# Designing an antibody Fv against a horseshoe crab DPF motif protein

The binder covers a surface of strands, loops and a little helix, where lysines and an arginine lie among aromatic and aliphatic side chains. It belongs to cysteine-rich DPF motif domain-containing protein 1-like isoform X1 from Limulus polyphemus, possibly one domain of the full protein. All structures and binding changes here are computed predictions, not measurements.

Target sequence: MEQATGDENNDENCCRKFTCYMCGMTETFHYFGKRPPFLKSILFLEDVYLAKDPFSPAGEGIFLLLGGHCSLCKNIVCQAEECSIYFSKRFCLSCAKDNSLQFPPELRKAIKMSST

Starting design: VH: DVQLQESGPSLVKPSQTLSLTCSVTGDSITRSSWSWIRKFPGNRLEYMGYVYNEEDIGYNPSLKSRISITRDTSKNQYYLDLNSVTTEDTATYYCANNDLDYWGQGTLVTVSA VL: DIVLTQSPATLSVTPGNSVSLSCRASQSVSNLLHWYQQKSHESPRLLIKFAAFLMSGIPSRFSGSGSGTDFTLSINSVETEDFGMYFCQQDSSLPFTFGGGTKLEIK

Folding the sequences together gives this model.
């Protein structure tokens, strides 16, 4: 899977691009990790990619979750239902389909109905 | 494939700082958080903490006054510093990825006078 | 800290028989409970994630079940290569914690 440009490798500052392995959606992210300093009451269970709402007032904690890494294959996936599913942690839909019997019945239906 | 390897001294004197390096190959360390775990004699495992960067670090509260975990993205390495060690810090030290599904081979560090 | 209590501490078994290993959490960890095998002089090897997800390359005789506070690792028809230490681990909250382990040994 090809990553977007901005491969400066040194930095969280200038070319932070999130590219979904499943659908190719590309966005600028402003934070990666579990403990965003601007969301003081939140500790994520897994590393997440967050984007700042461009219309958020300064100092406000309004951020959008872009996605994360699949818990099995580690590829970057967005939160769109055709790209990933959440079950305590994030799974790309490809890995979810390959392991569908390990998910609760209600999620298995969603996994089968999501196609690419 | 991601591979991790610990390196550093195998013997450290009490009151000194234990310093270890984890070298990561097969992926950039900027794409994940990274952890240190240790195994004491008697098979007790202890999660020590993780690092992503200087603003995203988590330490086991039992170690927070003595532990520092840092990274160097240009070398694709991350590091453990444990200050003021005692014989109770004798353990095999492992580096691992965030999800703890990739582990290094482990390095035994003995703290002895 | 979430305490994980594994039982029994030692389990002696004749190859070919089946066993179950228990892990109990001091509070709910949902399905965020993982099982590792560690043989002498080796790194821990992940067997099962999320209580029941068998990892690639792990023999199908291994299986996991449970959620919340009570979890079980089952090995059907134990083979000689299965002897060693087994640990459960939770990543529901920091600090992540491990169980004290169960030693699986030949009877």
């Amino acid at each position: 899977m090809e990553q977007a440009t901005g491969d400066e490798n040194n930095d969280e500052n200038c070319c932070r691009k999130f590219t979904c392995y499943m659908c190719g959606m590309t966005e600028t992210f402003h934070y990666f990790g579990k403990r965003p300093p601007f969301l003081k009451s939140i500790l994520f269970l897994e590393d997440v990619y967050l984007a700042k709402d461009p219309f958020s007032p300064a100092g406000e904690g309004i951020f959008l979750l872009l996605g994360g890494h699949c818990s099995l294959c580690k590829n970057i996936v967005c939160q769109a239902e055709e790209c990933s599913i959440y079950f305590s942690k994030r799974f790309c839909l490809s890995c979810a389909k390959d392991n569908s019997l390990q998910f609760p019945p209600e999620l298995r239906k969603a996994i089968k109905m999501s196609s690419t | 494939d991601v591979q991790l390897q610990e390196s550093g001294p195998s013997l450290v004197k009490p009151s000194q700082t234990l310093s270890l390096t984890c070298s990561v190959t097969g992926d950039s360390i900027t794409r994940s958080s990274w952890s240190w775990i240790r195994k004491f004699p008697g098979n007790r495992l202890e999660y020590m903490g993780y690092v992503y960067n200087e603003e995203d670090i988590g330490y086991n509260p039992s170690l927070k006054s003595r532990i520092s975990i840092t990274r160097d993205t240009s070398k694709n390495q991350y590091y453990l510093d444990l200050n003021s060690v005692t014989t109770e810090d004798t353990a095999t030290y492992y580096c691992a990825n965030n999800d703890l599904d990739y582990w290094g081979q482990g390095t035994l560090v003995t703290v002895s006078a | 800290d979430i305490v994980l209590t594994q039982s029994p501490a030692t389990l002696s078994v004749t190859p070919g028989n089946s066993v179950s290993l228990s892990c109990r959490a001091s509070q709910s960890v949902s399905n965020l409970l993982h099982w590792y095998q560690q043989k002498s002089h080796e790194s821990p090897r992940l067997l099962i994630k999320f209580a029941a997800f068998l990892m690639s390359g792990i023999p199908s005789r291994f299986s996991g079940s449970g959620s919340g506070t009570d979890f079980t690792l089952s090995i059907n028809s134990v083979e000689t290569e299965d002897f060693g230490m087994y640990f459960c681990q939770q990543d529901s909250s920091l600090p992540f914690t491990f169980g004290g382990g169960t030693k699986l040994e030949i009877k």

Binder residues are marked VH or VL and numbered sequentially along each chain, without an antibody numbering scheme. All other residues are the target's.

1. VL D91, in CDR-L3, forms a salt bridge with target K89. Would VL D91F be expected to disrupt binding? Yes, predicted binding falls sharply from that of the starting design. No reliable pose emerges. Phenylalanine probably costs the lysine its charged partner while adding considerable bulk.

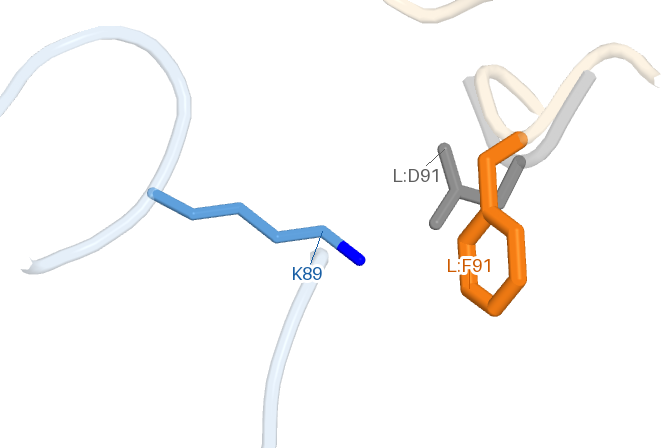
VL D91F near target K89, overlaid on the earlier pose, with the old side chain gray, the new one orange and target residues blue. Dashes in these pictures mark polar contacts in a single prediction; the text follows the consensus of the predictions, so the two can differ.

2. VH N98, in CDR-H3, hydrogen-bonds to target K34, while VL A51, in CDR-L2, has no steady contact. What happens to predicted binding with VH N98D and VL A51R? It likely stays put, and neither is kept. VH D98 forms a salt bridge with K34 but lies near the acidic D47, so attraction and repulsion may cancel. VL R51 and VL K49 gain hydrogen bonds to the backbones of Q102 and S71, respectively, without net benefit.

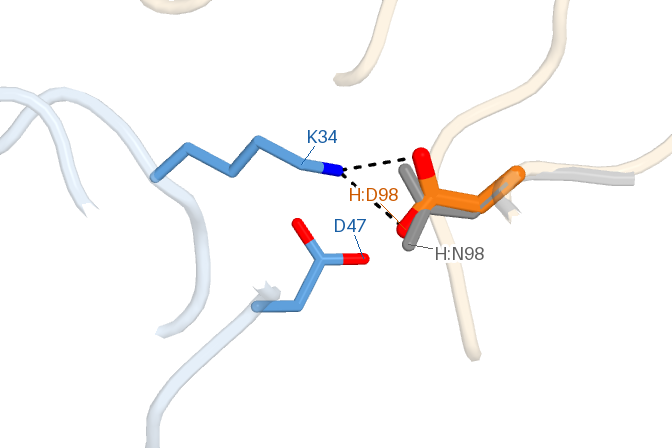
VH N98D with target K34 and D47.

3. VH D101, in CDR-H3, pairs with target K74, as VL D91 does with K89. Do VH D101T and VL D91T leave the target more firmly bound in the model than the best design so far does? No, far less firmly, and the binder finds no dependable position. Losing two salt bridges is a plausible cause, though this pair cannot show what each is worth.

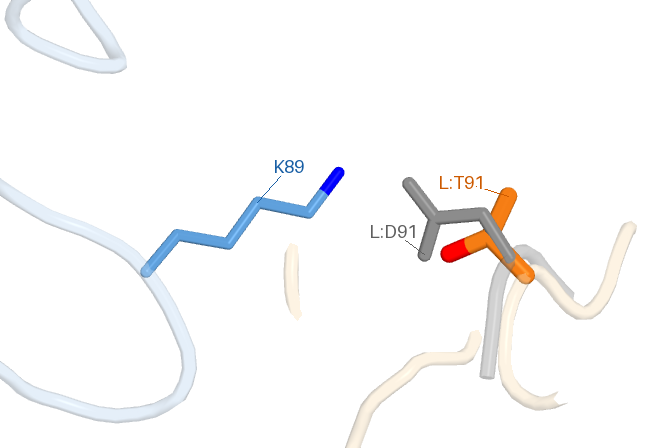
VL D91T near target K89, overlaid on the earlier pose.

4. In CDR-H2, VH Y50 grazes target K34 and R35, and VH N53 makes no lasting contact. Do VH Y50H and VH N53R render the binder less effective in the prediction? Yes, less effective. VH H50 has no steady partner, VH R53 hydrogen-bonds to the F32 backbone, and the pose shifts. VL S30 gains a hydrogen bond to S88, but VH S33 loses both of its bonds to D47 and VH D56 stops packing against R35. The shift seems to cost more than it brings, and either substitution could be responsible.

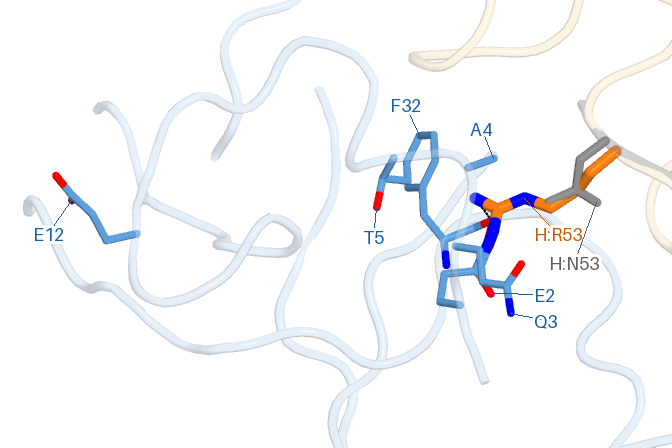
VH N53R with target F32, E12 and residues E2 to T5.

5. Would VL D91T alone, replacing the salt-bridge partner of target K89, disrupt modelled binding? Yes, severely, leaving no credible pose. This substitution is thus enough to produce a loss like that in design 3. Threonine is small and polar, so the shortcoming it shares with phenylalanine is probably the missing negative charge.

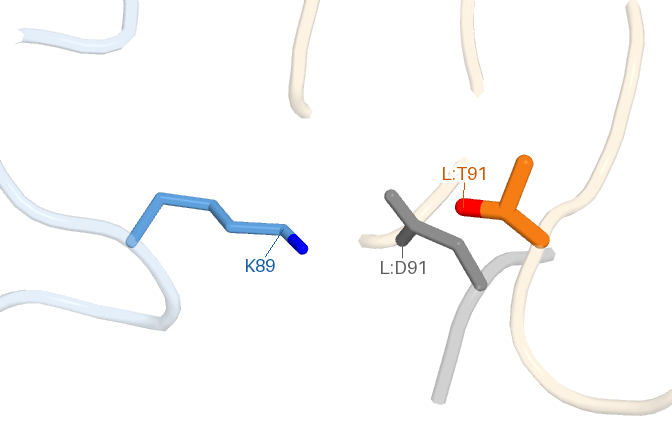
VL D91T with target K89.

6. VH D56, in CDR-H2, hydrogen-bonds to target Y31 and the K34 backbone, packs against G33 and R35, and sits near D47. VL D91 pairs with K89. What happens to computed binding with VH D56E and VL D91M? It likely drops a long way, and the pose is uncertain. Methionine cannot replace the salt bridge, which could explain the whole loss, so the longer acid at VH 56 cannot be judged.

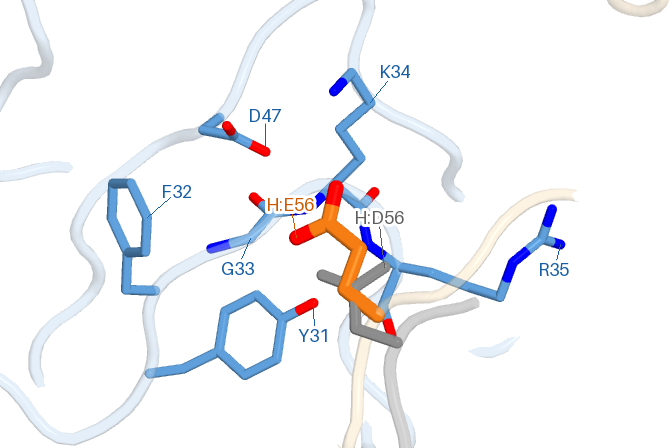
VH D56E near target Y31 to R35 and D47, overlaid on the earlier pose.

7. VL F53, in CDR-L2, rests against target F91, N99, Q102 and F103. Is the target predicted to be held more firmly when VL F53W accompanies VL D91N, at the K89 salt bridge? No, much less firmly, with no trustworthy pose. Asparagine has nearly the shape of aspartate without its charge, which again points to charge, although the larger tryptophan may contribute.

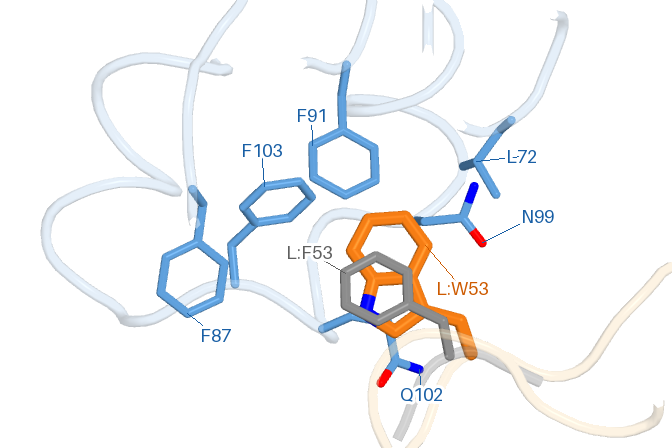
VL F53W with target L72, F87, F91, N99, Q102 and F103.

8. VL S92, in CDR-L3, only brushes target L45. Does VL S92G make the modelled binder less effective? No, it is about equally effective, and serine stays. Glycine brushes L45 too, suggesting that the hydroxyl does little here.

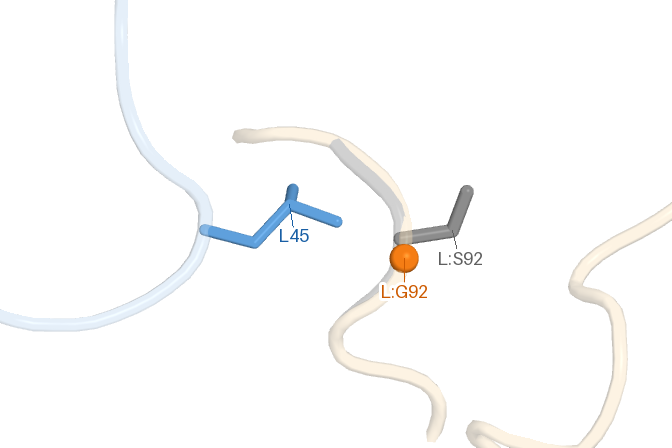
VL S92G with target L45.

9. VH G58, in CDR-H2, makes glancing contact with target R35. Would VH G58D disrupt predicted binding? No, it enhances it, and this becomes the best design so far. The aspartate forms a salt bridge with R35, probably supplying a charged partner that glycine could not. Elsewhere, VL S30 gains a hydrogen bond to S88 and VL K49 one to the S71 backbone, while VL L94 loses its packing against L43.

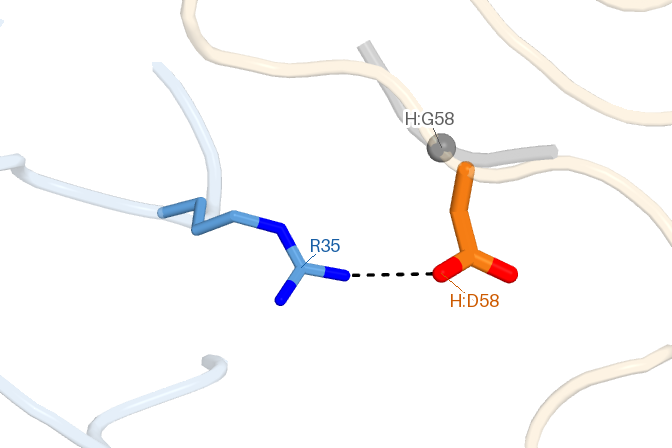
VH G58D with target R35.

10. VL L32, in CDR-L1, packs against target S88 and K89. What happens to modelled binding in the VL L32F variant? It likely goes down steeply from that of design 9. Phenylalanine touches the same two residues, and only the hydrogen bond from VL S30 to S88 is lost. These contacts hardly explain so large a fall, though a rigid ring may fit poorly beside K89.

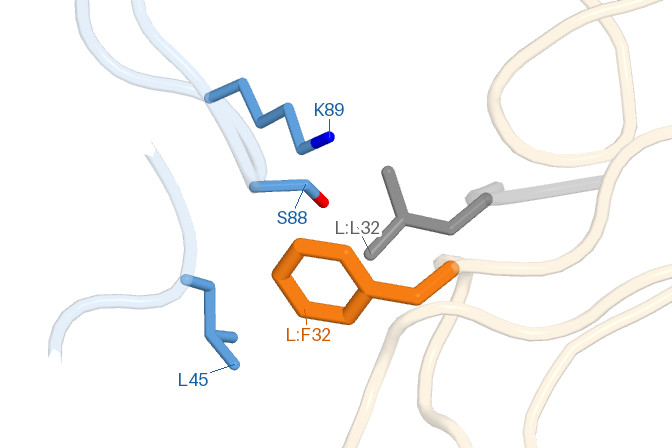
VL L32F with target L45, S88 and K89.

11. VH R31, in CDR-H1, hydrogen-bonds through its backbone to target H69, and VH Y102, in CDR-H3, lightly touches K74. Do VH R31D and VH Y102R give a firmer predicted hold than the best design so far? No, a far weaker one, without a convincing pose. An arginine near K74 could be repelled, and reversing the charge at VH 31 could unsettle that loop, but the two effects cannot be separated.

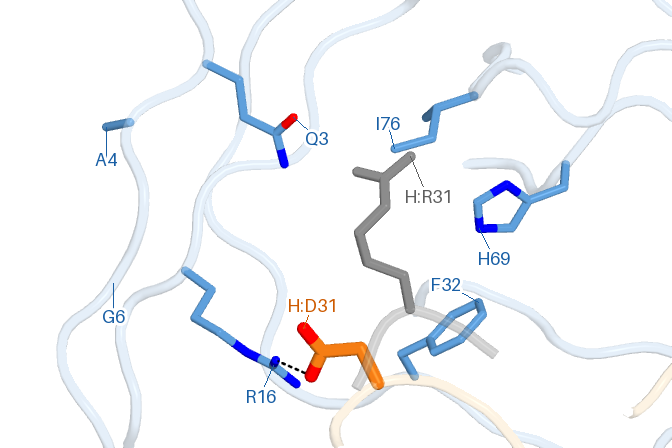
VH R31D with nearby target residues, including F32, H69 and I76.

12. VH E54, in CDR-H2, has no steady contact, and VH N98 hydrogen-bonds to target K34. Are VH E54P and VH N98S expected to render the binder less effective? No, more effective, and both are carried forward with VH G58D. Serine keeps the bond to K34, while proline stays clear of the target. VH D101 now also packs against K74, and VH D56 is no longer close to D47, though VL S30 loses its bond to S88. A stiffer loop or reduced repulsion may help, but neither substitution can be credited alone.

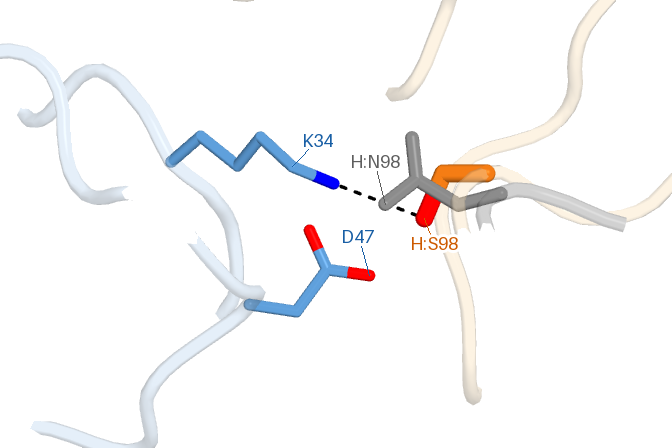
VH N98S with target K34 and D47.

13. VH S33, in CDR-H1, hydrogen-bonds to target D47 through both backbone and side chain, while VL L32 lies against S88 and K89. Would VH S33D with VL L32W disrupt computed binding? Yes, badly compared with design 12, and no pose is well supported. Aspartate would face another acid, and tryptophan is larger still than the phenylalanine of design 10. Either might be enough.

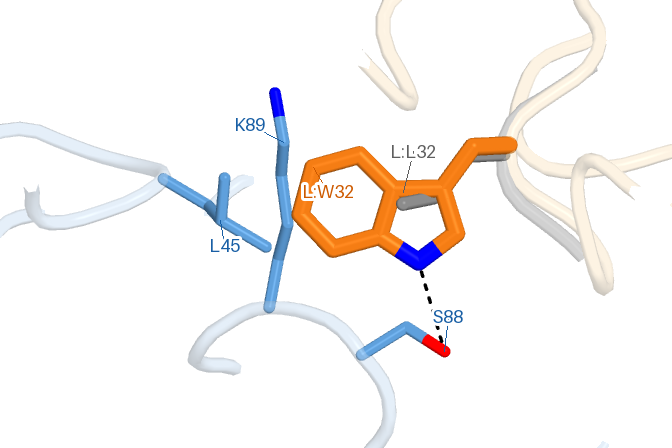
VL L32W with target L45, S88 and K89.

14. VL S30, in CDR-L1, now just skims target S88. What happens to predicted binding with VL S30G? It likely stays put, so the substitution is not retained. Glycine makes no steady contact, which suggests that the serine's intermittent bond to S88 is dispensable.

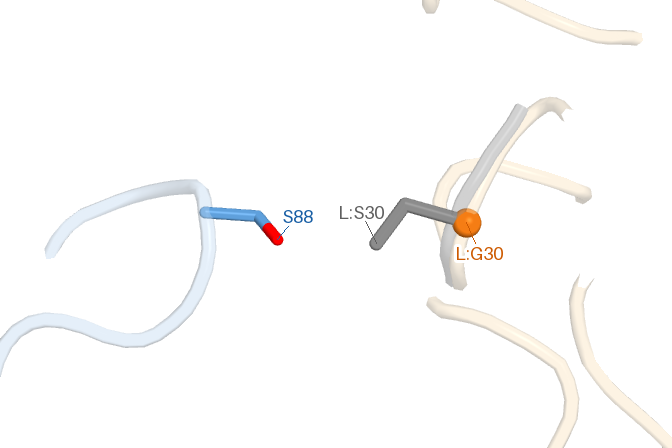
VL S30G with target S88.

15. VH D56 now hydrogen-bonds to target Y31 and the backbones of K34 and R35, and packs against those two residues. VL L32 still meets S88 and K89. Do VH D56W and VL L32Q bind the target more firmly in the model? No, far less firmly, and the pose cannot be trusted. Tryptophan cannot reproduce the carboxylate's hydrogen bonds, and glutamine makes a hydrophobic contact polar. Both are plausible causes.

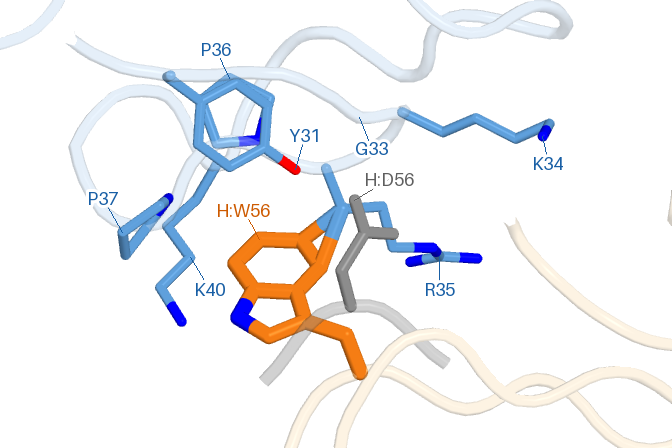
VH D56W with target Y31, G33 to P37 and K40.

16. VH T30, in CDR-H1, has only a faint contact with target F32. Does VH T30N lower the binder's predicted effectiveness? No, it is about the same, and threonine remains. Asparagine hydrogen-bonds to E12, near the target's N-terminus, but a peripheral bond that competes with water may be worth little.

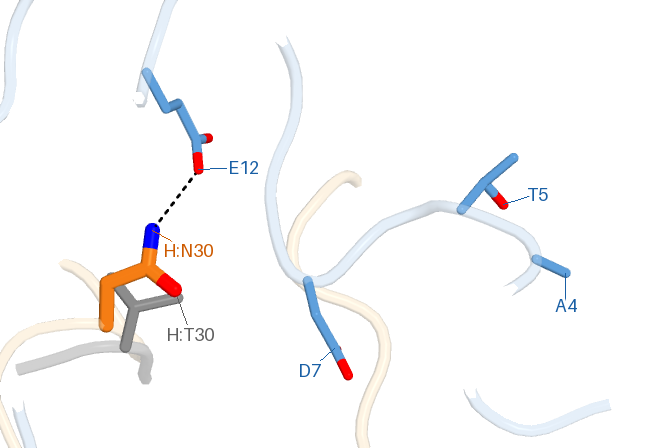
VH T30N with target A4, T5, D7 and E12.

17. VL K49, a framework residue, hydrogen-bonds to the target S71 backbone and lies near the like-charged K74. Would VL K49D disrupt predicted binding? Yes, greatly. The aspartate finds no steady partner, and packing is lost between VH D101 and K74 and between VL L32 and K89. New contacts from VH R31 to H69, VH R71 to E12 and VL L54 to Q102 do not compensate. Aspartate may be too short to reach K74, and it cannot donate lysine's hydrogen bond.

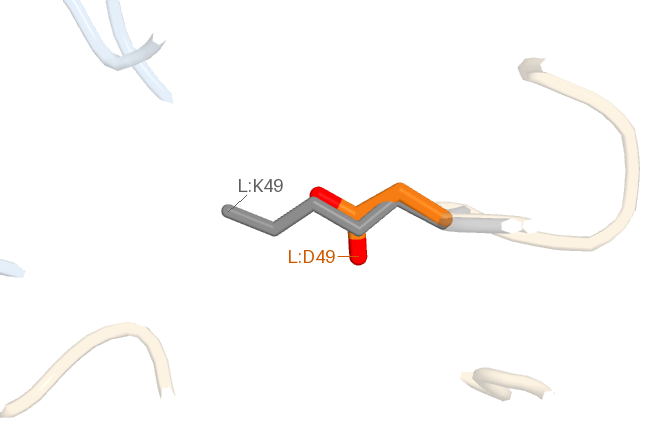
VL K49D, with the earlier binder overlaid on the new pose and no target residue near enough to draw.

18. VL F50, in CDR-L2, packs against target S71, K89 and F91. What happens to modelled binding in the VL F50M variant? It likely goes up from that of design 12, and the substitution is kept. Methionine retains K89 and F91 and exchanges S71 for S88, while VL L32 gains packing against L45. A flexible hydrophobic chain probably follows this surface better than a ring does.

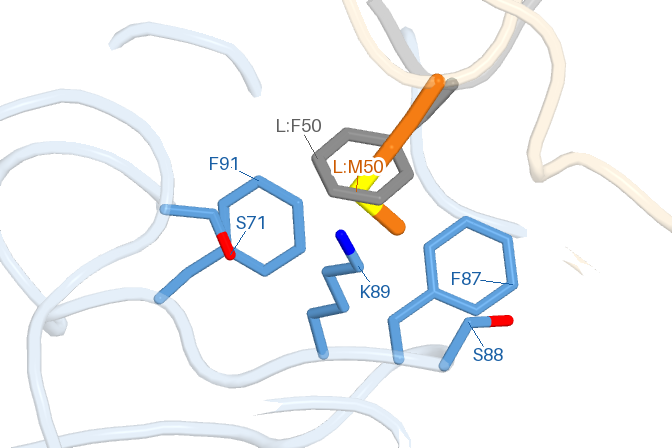
VL F50M with target S71, F87, S88, K89 and F91.

Design 18 is the best overall. It carries VH E54P, VH G58D, VH N98S and VL F50M, has a confidently modelled interface, and is predicted to bind far better than the starting design.

Final design: VH: DVQLQESGPSLVKPSQTLSLTCSVTGDSITRSSWSWIRKFPGNRLEYMGYVYNPEDIDYNPSLKSRISITRDTSKNQYYLDLNSVTTEDTATYYCANSDLDYWGQGTLVTVSA VL: DIVLTQSPATLSVTPGNSVSLSCRASQSVSNLLHWYQQKSHESPRLLIKMAAFLMSGIPSRFSGSGSGTDFTLSINSVETEDFGMYFCQQDSSLPFTFGGGTKLEIK

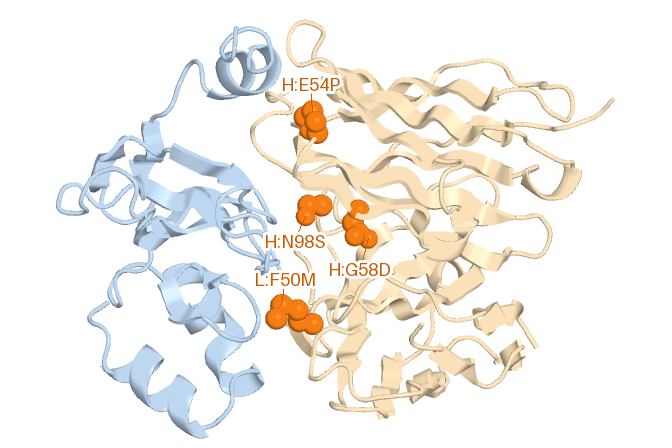
The final complex, with the target pale blue, the binder pale orange and the side chains that differ from the start as orange spheres.

The predictions favor acids facing this target's basic residues. The clearest case is VL D91 against K89, since every design replacing it is far worse. VH D58 against R35 brings a gain on its own. VH D99 pairs with K74 and K89, and VH D101 with K74, although neither is tested in isolation.

Around target Y31, K34, R35 and D47, the favored design uses short hydrogen-bonding side chains: VH S33, VH D56 and VH S98. Evidence for their individual importance is weaker, because each is changed only alongside another residue.

Around target S88, K89 and F91, the predictions favor nonaromatic hydrophobic packing from VL L32 and VL M50, with VL F53 covering the neighboring patch that includes F87 and F103. They also favor lysine over aspartate at VL 49, despite the nearby K74.

The changes to avoid are neutralizing VL 91, putting a ring at VL 32, reversing the charge at VL 49 and, less certainly, crowding target D47 with acids. Substitutions at the rim, at VH 30, VL 30 and VL 92, make little predicted difference.